Design review of a minibinder for Vibrio vulnificus N(4)-acetylcytidine amidohydrolase

Target sequence: MTAPTKMTFFSRFEADILAGKKTITIRDESEKDYQPGTTVEVSTLEEGRVFCQLKILSVEPIAFSELNEFHAEQENMTLATLKEVIQEIYPGIEQLYVIQYQRV

Starting binder, 82 residues: SAERERAIARLGVRAIFRGYDEGRLDGAVEFAARTIRREVSSRGARKRIVRILKRALANLYFEGLPREAFKRNMRALEEVAQ

The site on this amidohydrolase combines loops and helices. The binder's first helix faces target Phe10 and the loop from Leu45 to Glu47. Its third helix spans target Phe10, Arg12, Met77 and Tyr90, and joins the fourth against the target helix bearing Glu84, Val85, Glu88 and Ile89. All structures and binding outcomes here are computed, and none comes from an assay. Each round makes replacements in the working design, the best binder up to that point.

Round 1 tries Phe62→Leu in the third helix, where the phenylalanine rests against target Arg12, Asn76 and Met77. Introducing it is predicted to raise binding. Leucine keeps only the Met77 contact, which suggests that a smaller hydrophobic group fits beside the methionine more comfortably than a ring. Leu62 enters the working design.

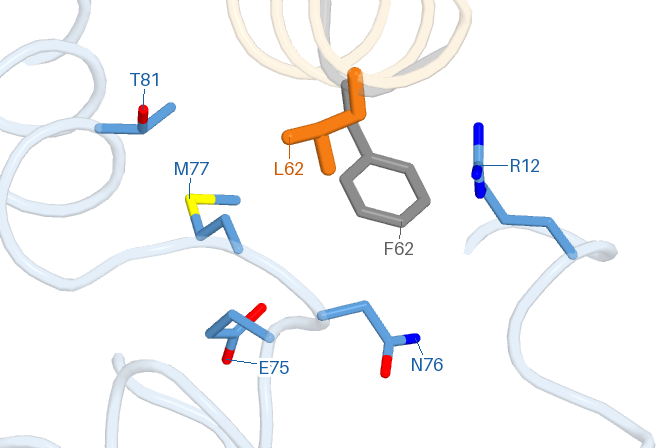
Phe62→Leu, with the old side chain in gray, the new one in orange, and target residues including Arg12, Asn76 and Met77 in blue. These views use one predicted model apiece and draw its polar contacts as dashes; the text goes by what most predictions agree on, which may be fewer bonds.

Round 2 makes Glu63→Phe next door, replacing a salt bridge partner of target Arg12. Against the working design, the variant ties on predicted affinity. The ring lies against Arg12, perhaps making up for the lost charge pair. Glu63 stays.

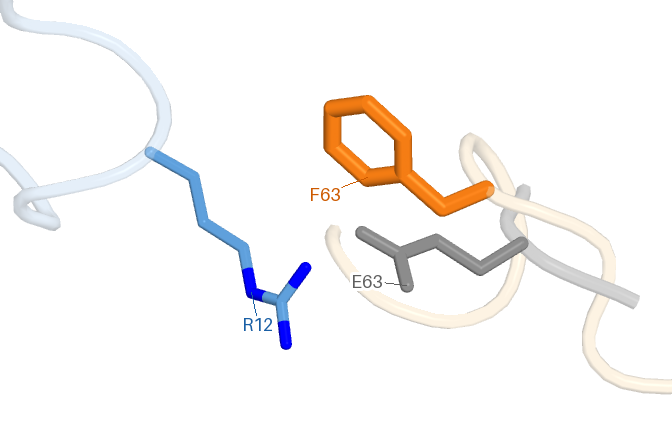
Glu63→Phe beside target Arg12.

Round 3 tries Arg10→Ser in the first helix. The arginine hydrogen-bonds to the backbone of target Leu45 and touches Glu46. Modelled with the target, the variant seems no different as a binder. Serine touches both residues and bonds to the Glu46 backbone instead, apparently an even trade, although binder Phe17 loses contact with Glu46. Arg10 stays.

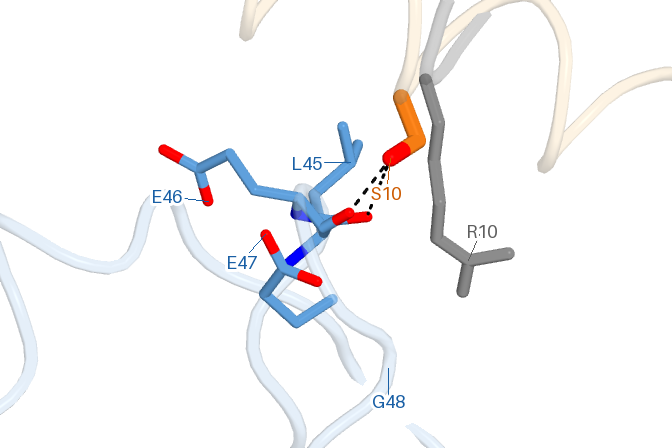
Arg10→Ser at the target loop from Leu45 to Gly48.

Round 4 replaces the same loop-binding arginine with Arg10→Met. Given this change, binding is expected to be essentially unaltered. Methionine leans on target Glu47 and makes no backbone hydrogen bond, so that bond seems dispensable. The replacement is not kept.

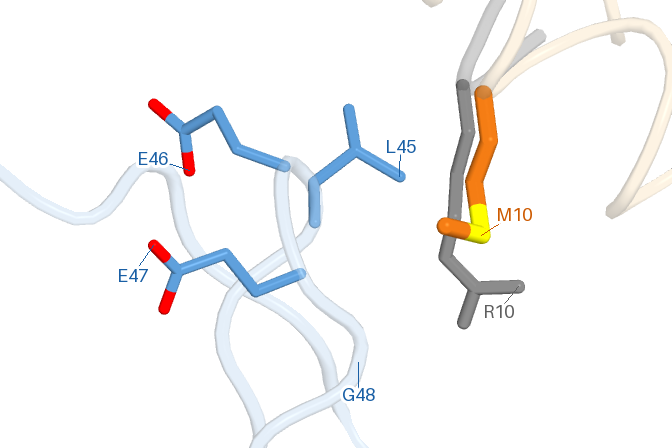
Arg10→Met near target Leu45, Glu46 and Glu47.

Round 5 tests Tyr61→Lys in the third helix. The tyrosine covers target Thr81, Glu84 and Val85 and hydrogen-bonds to Glu84. Introducing lysine is predicted to lower binding sharply. It still reaches Thr81 and Val85 but fails to engage Glu84, despite the complementary charge. A flexible chain probably cannot replace a broad ring with a well-placed hydroxyl, and Tyr61 stays.

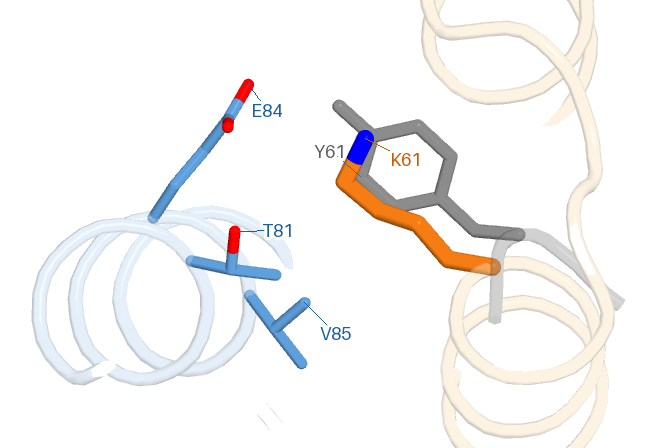
Tyr61→Lys facing target Thr81, Glu84 and Val85.

Round 6 makes Lys54→Val in the same helix. The lysine lies along target Ile89 and hydrogen-bonds to the backbone of Glu88 and Ile89. Against the working design, the variant loses heavily on predicted affinity. Valine touches Ile89 but cannot make those bonds, which likely anchor the end of the target helix. Binder Ala58 also parts from target Val85, and binder Lys71 from target Glu84. Lys54 stays.

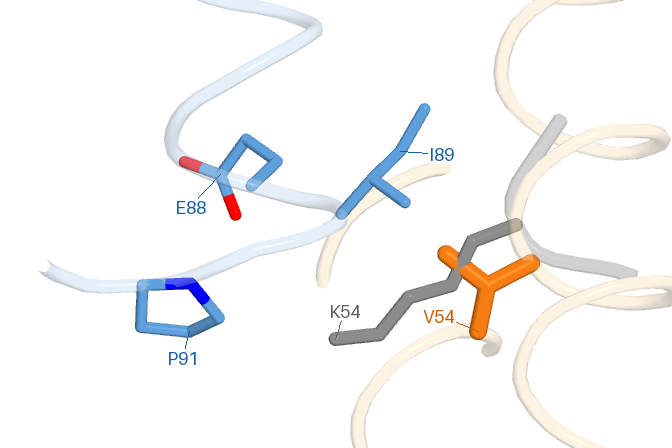
Lys54→Val beside target Glu88, Ile89 and Pro91.

Round 7 combines Arg14→His + Phe17→Asn + Ala56→Val. In the first helix, Arg14 pairs with target Glu47 and Phe17 touches target Phe10 and Glu46, while Ala56 meets Phe10 from the third. The modelled variant appears to bind about as well as before. His14 bonds to the target Glu46 backbone, Val56 still meets target Phe10, and Asn17 has no lasting contact. This patch seems tolerant, though the replacements could be offsetting one another. None is kept.

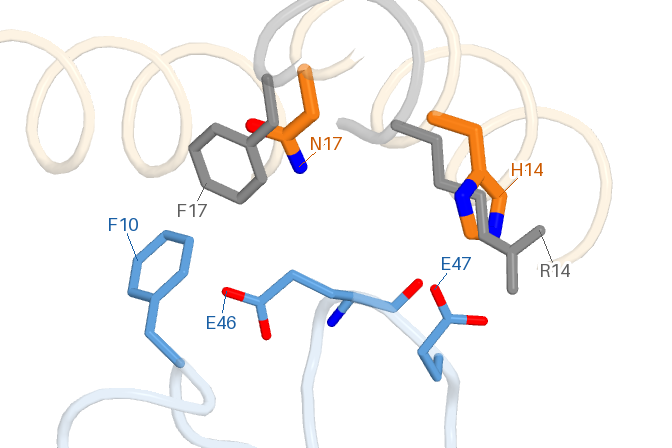
Arg14→His + Phe17→Asn with target Phe10, Glu46 and Glu47.

Round 8 alters the fourth helix with Arg67→Asn + Met74→Arg + Glu78→Phe. Arg67 forms a salt bridge with target Glu84, Met74 rests on target Glu88, and Glu78 grazes target Pro91. Given all three, expected binding is greatly diminished. The variant cannot be placed reliably on the target, so no contacts explain the loss and no single replacement can be blamed. The working design stands.

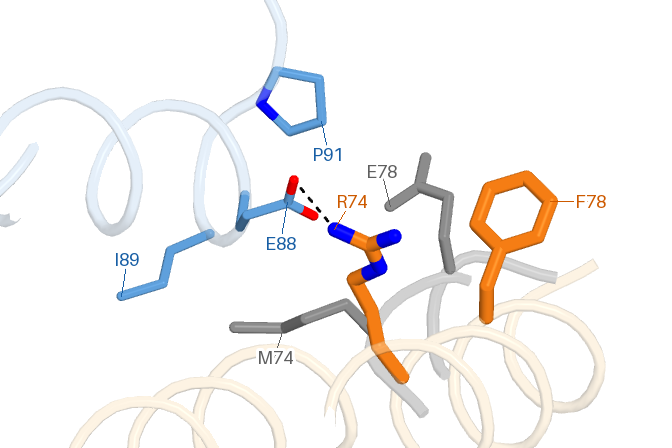
Met74→Arg + Glu78→Phe with target Glu88, Ile89 and Pro91.

Round 9 tries Met74→Ile alone, at the contact with target Glu88. Introducing it is predicted to strengthen binding. Isoleucine holds the same contact, while binder Arg10 gains one with target Glu47 and binder Glu78 comes near the like-charged target Glu88. These shifts do not clearly explain the gain, though a stiffer side chain may give up less freedom on binding. Ile74 is carried forward.

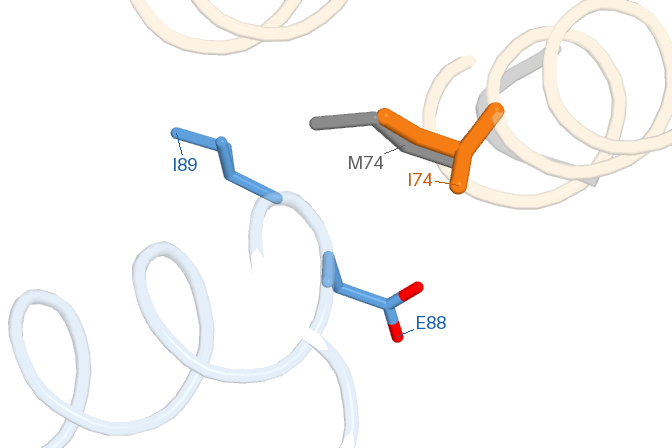
Met74→Ile next to target Glu88 and Ile89.

Round 10 makes Asn59→Trp in the third helix, where asparagine sits against target Phe10 and Arg12. The variant loses to the working design on computed affinity. Tryptophan keeps Arg12 but exchanges target Phe10 for target Phe13, and the first helix's contacts rearrange. The ring may be too bulky to sit well here. Asn59 stays.

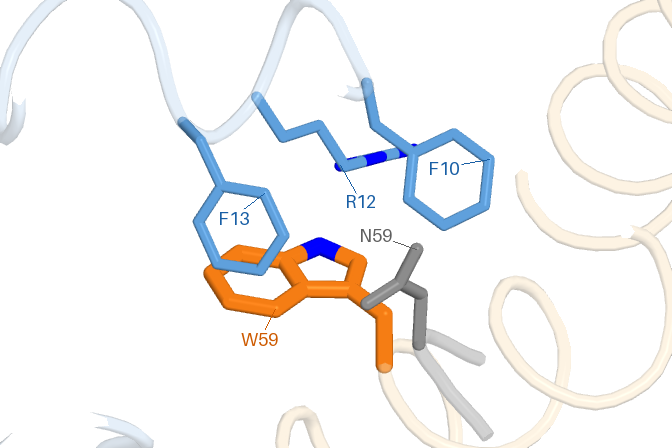
Asn59→Trp among target Phe10, Arg12 and Phe13.

Round 11 tests Arg55→Lys, a helical turn away. The arginine touches target Phe10 and Ile89 and hydrogen-bonds to Tyr90. Modelled in the complex, the variant looks like a stronger binder. Lysine makes the same contacts, and binder Arg51 loses its salt bridge with target Asp28, so contacts alone do not account for the result. A slimmer charged tip may simply fit better. Lys55 joins the working design.

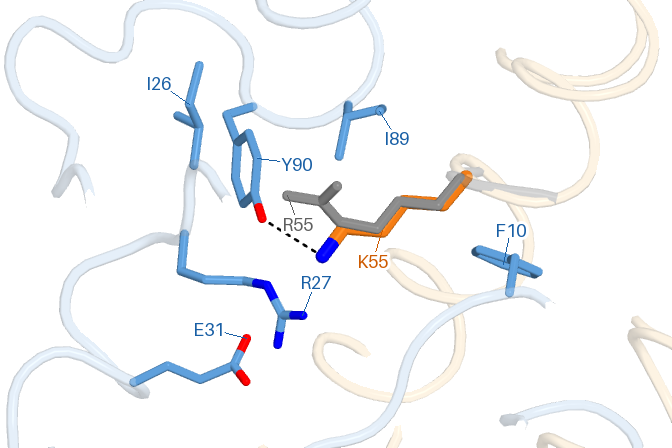
Arg55→Lys with target residues including Phe10, Ile89 and Tyr90.

Round 12 combines Arg14→Lys + Phe17→Tyr + Lys54→Thr. Arg14 now only brushes target Glu46 and Glu47, Phe17 touches target Phe10 and Glu46, and Lys54 bonds to the target backbone at Glu88 and Ile89. With this set, weaker binding is expected. Lys14 pairs with target Glu47, but Tyr17 makes only glancing contact and Thr54 touches target Ile89 without the backbone bonds. Round 6 makes position 54 the likely cause, though it is not isolated here. None is kept.

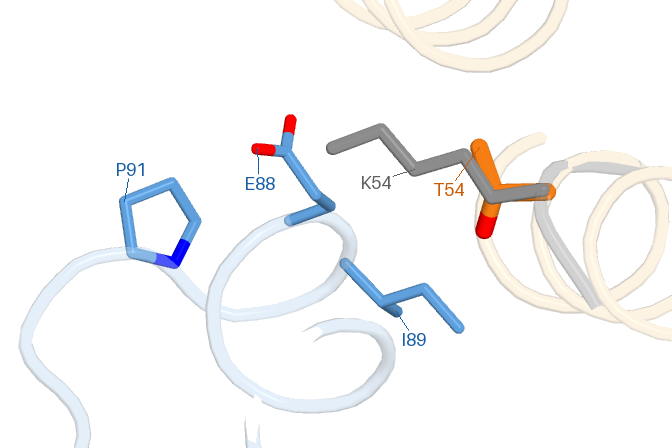
Lys54→Thr near target Glu88, Ile89 and Pro91.

Round 13 tries Ile74→Lys, where the isoleucine lies against target Glu88. Introducing it is predicted to cut binding severely. Lysine keeps that contact and even adds a salt bridge to Glu88, while binder Lys71 loses its bridge with target Glu84. The position seems to need hydrophobic character more than a charge pair, whose partners must shed water to meet. Ile74 stays.

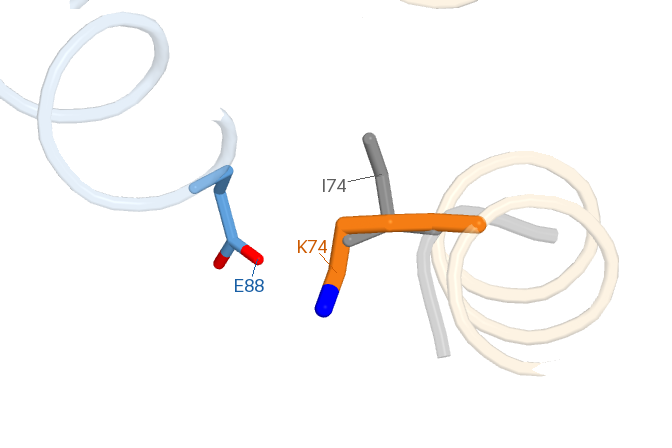
Ile74→Lys facing target Glu88.

Round 14 makes Lys55→Tyr, replacing a residue that touches target Phe10 and Ile89 and hydrogen-bonds to Tyr90. Against the working design, the variant loses on predicted affinity. Tyrosine contacts these same residues but drops the hydrogen bond, suggesting that aromatic bulk is a poor substitute for a flexible, charged donor. Binder Arg51 gains bonds to target Asp28 and Ser30 without rescuing the variant. Lys55 stays.

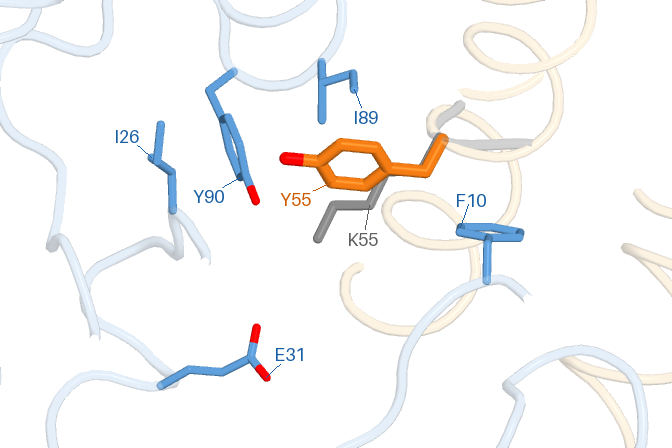
Lys55→Tyr among target Phe10, Ile89 and Tyr90.

Round 15 tests Asn59→Glu at the contact with target Phe10 and Arg12. In the modelled complex, binding seems about the same. Glutamate keeps both partners and adds target Phe13, but sits near target Glu75, where repulsion may cancel any benefit. The first helix's contacts shift as they do with tryptophan, so that shift alone is unlikely to explain round 10. Asn59 stays.

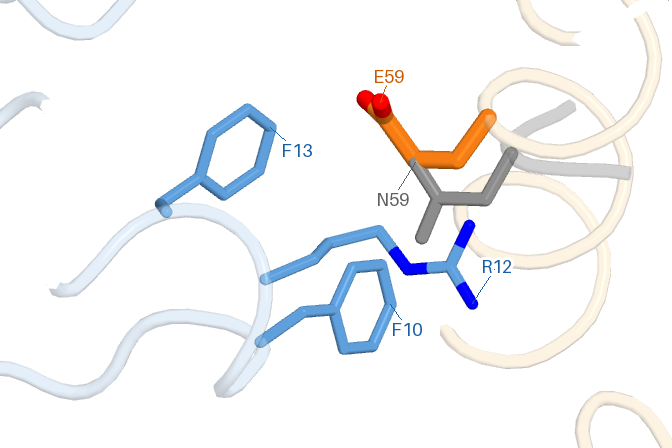
Asn59→Glu beside target Phe10, Arg12 and Phe13.

Round 16 tries Arg14→His alone, where the arginine skims target Glu46 and Glu47. Given this replacement, expected binding is about unchanged. Histidine settles against Glu46 and bonds to its backbone, a contact that is probably worth little in competition with water. Arg14 stays.

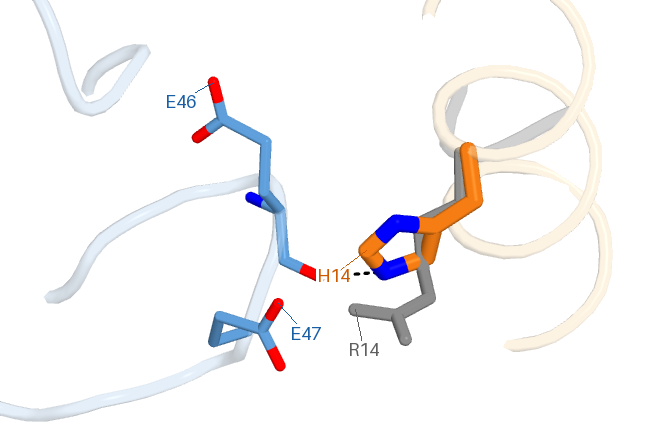
Arg14→His at target Glu46 and Glu47.

Round 17 combines Arg6→Met + Arg51→Ile + Leu62→Val. Arg6, in the first helix, has no stable target contact, while Arg51 rests on target Tyr90 and Leu62 on target Met77. Introducing the set is predicted to raise binding. Met6 remains unengaged, and Ile51 and Val62 keep their predecessors' partners. Compact hydrophobic groups plausibly suit those partners, but the credit cannot be divided. All three are carried forward.

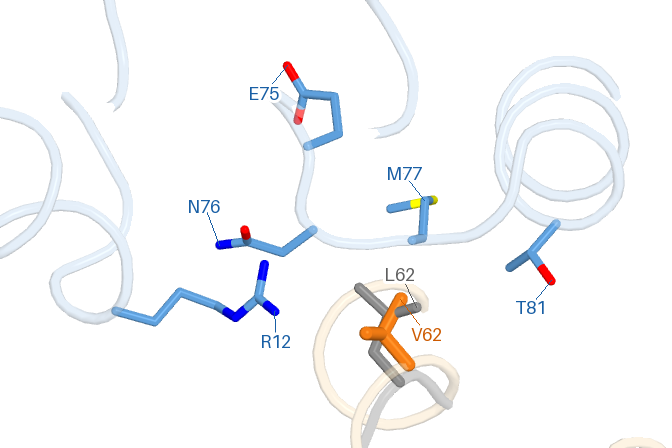
Leu62→Val with target residues including Arg12, Met77 and Thr81.

Round 18 makes Ile51→Thr at the third helix's contact with target Tyr90. The variant ties with the working design on computed affinity. Threonine also rests on Tyr90, suggesting that a short branched side chain serves here even when it is polar. Ile51 stays.

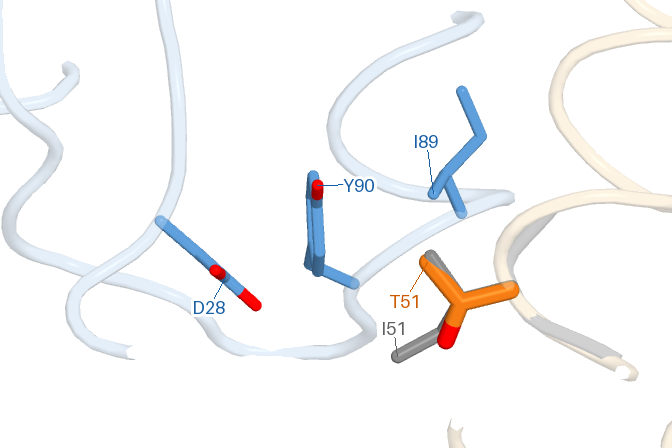
Ile51→Thr near target Asp28, Ile89 and Tyr90.

The best design overall is the one from round 17, which differs from the start by Arg6→Met + Arg51→Ile + Arg55→Lys + Phe62→Val + Met74→Ile. It is predicted to bind far better than the starting binder, and its interface is modelled with confidence.

Final sequence: SAEREMAIARLGVRAIFRGYDEGRLDGAVEFAARTIRREVSSRGARKRIVIILKKALANLYVEGLPREAFKRNIRALEEVAQ

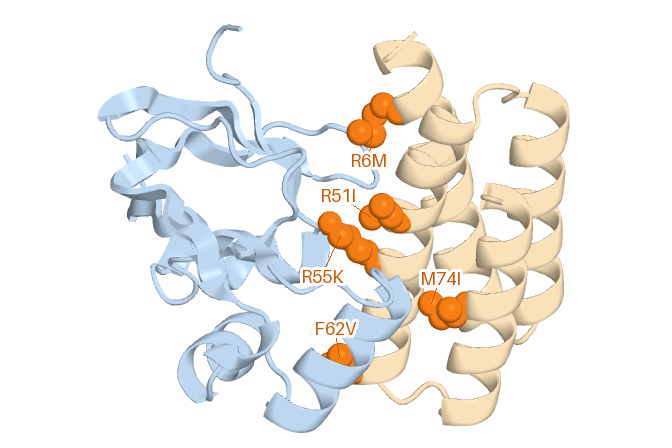
The whole final complex, with the target in pale blue, the binder in pale orange, and side chains that differ from the start as orange spheres.

The predictions favor a binder whose third and fourth helices grip the target from Thr81 to Tyr90. Binder position 61 wants a tyrosine covering target Thr81 and Val85 and bonding to Glu84, and position 54 a long donor such as lysine that reaches the target backbone at Glu88 and Ile89. At position 55, lysine is preferred to arginine or tyrosine among target Phe10, Ile89 and Tyr90. Compact hydrophobic residues are favored at position 62, against target Met77, and at position 74, even though the target neighbor there is the acidic Glu88. Binder positions 10, 14, 51 and 63 appear to allow some variety.

The predictions argue against short branched residues at binder position 54, tryptophan at 59, lysine at 61 and a positive charge at 74. On this target they reward a well-fitted side chain more than an added contact, and a nearby acid is not reason enough to introduce a lysine.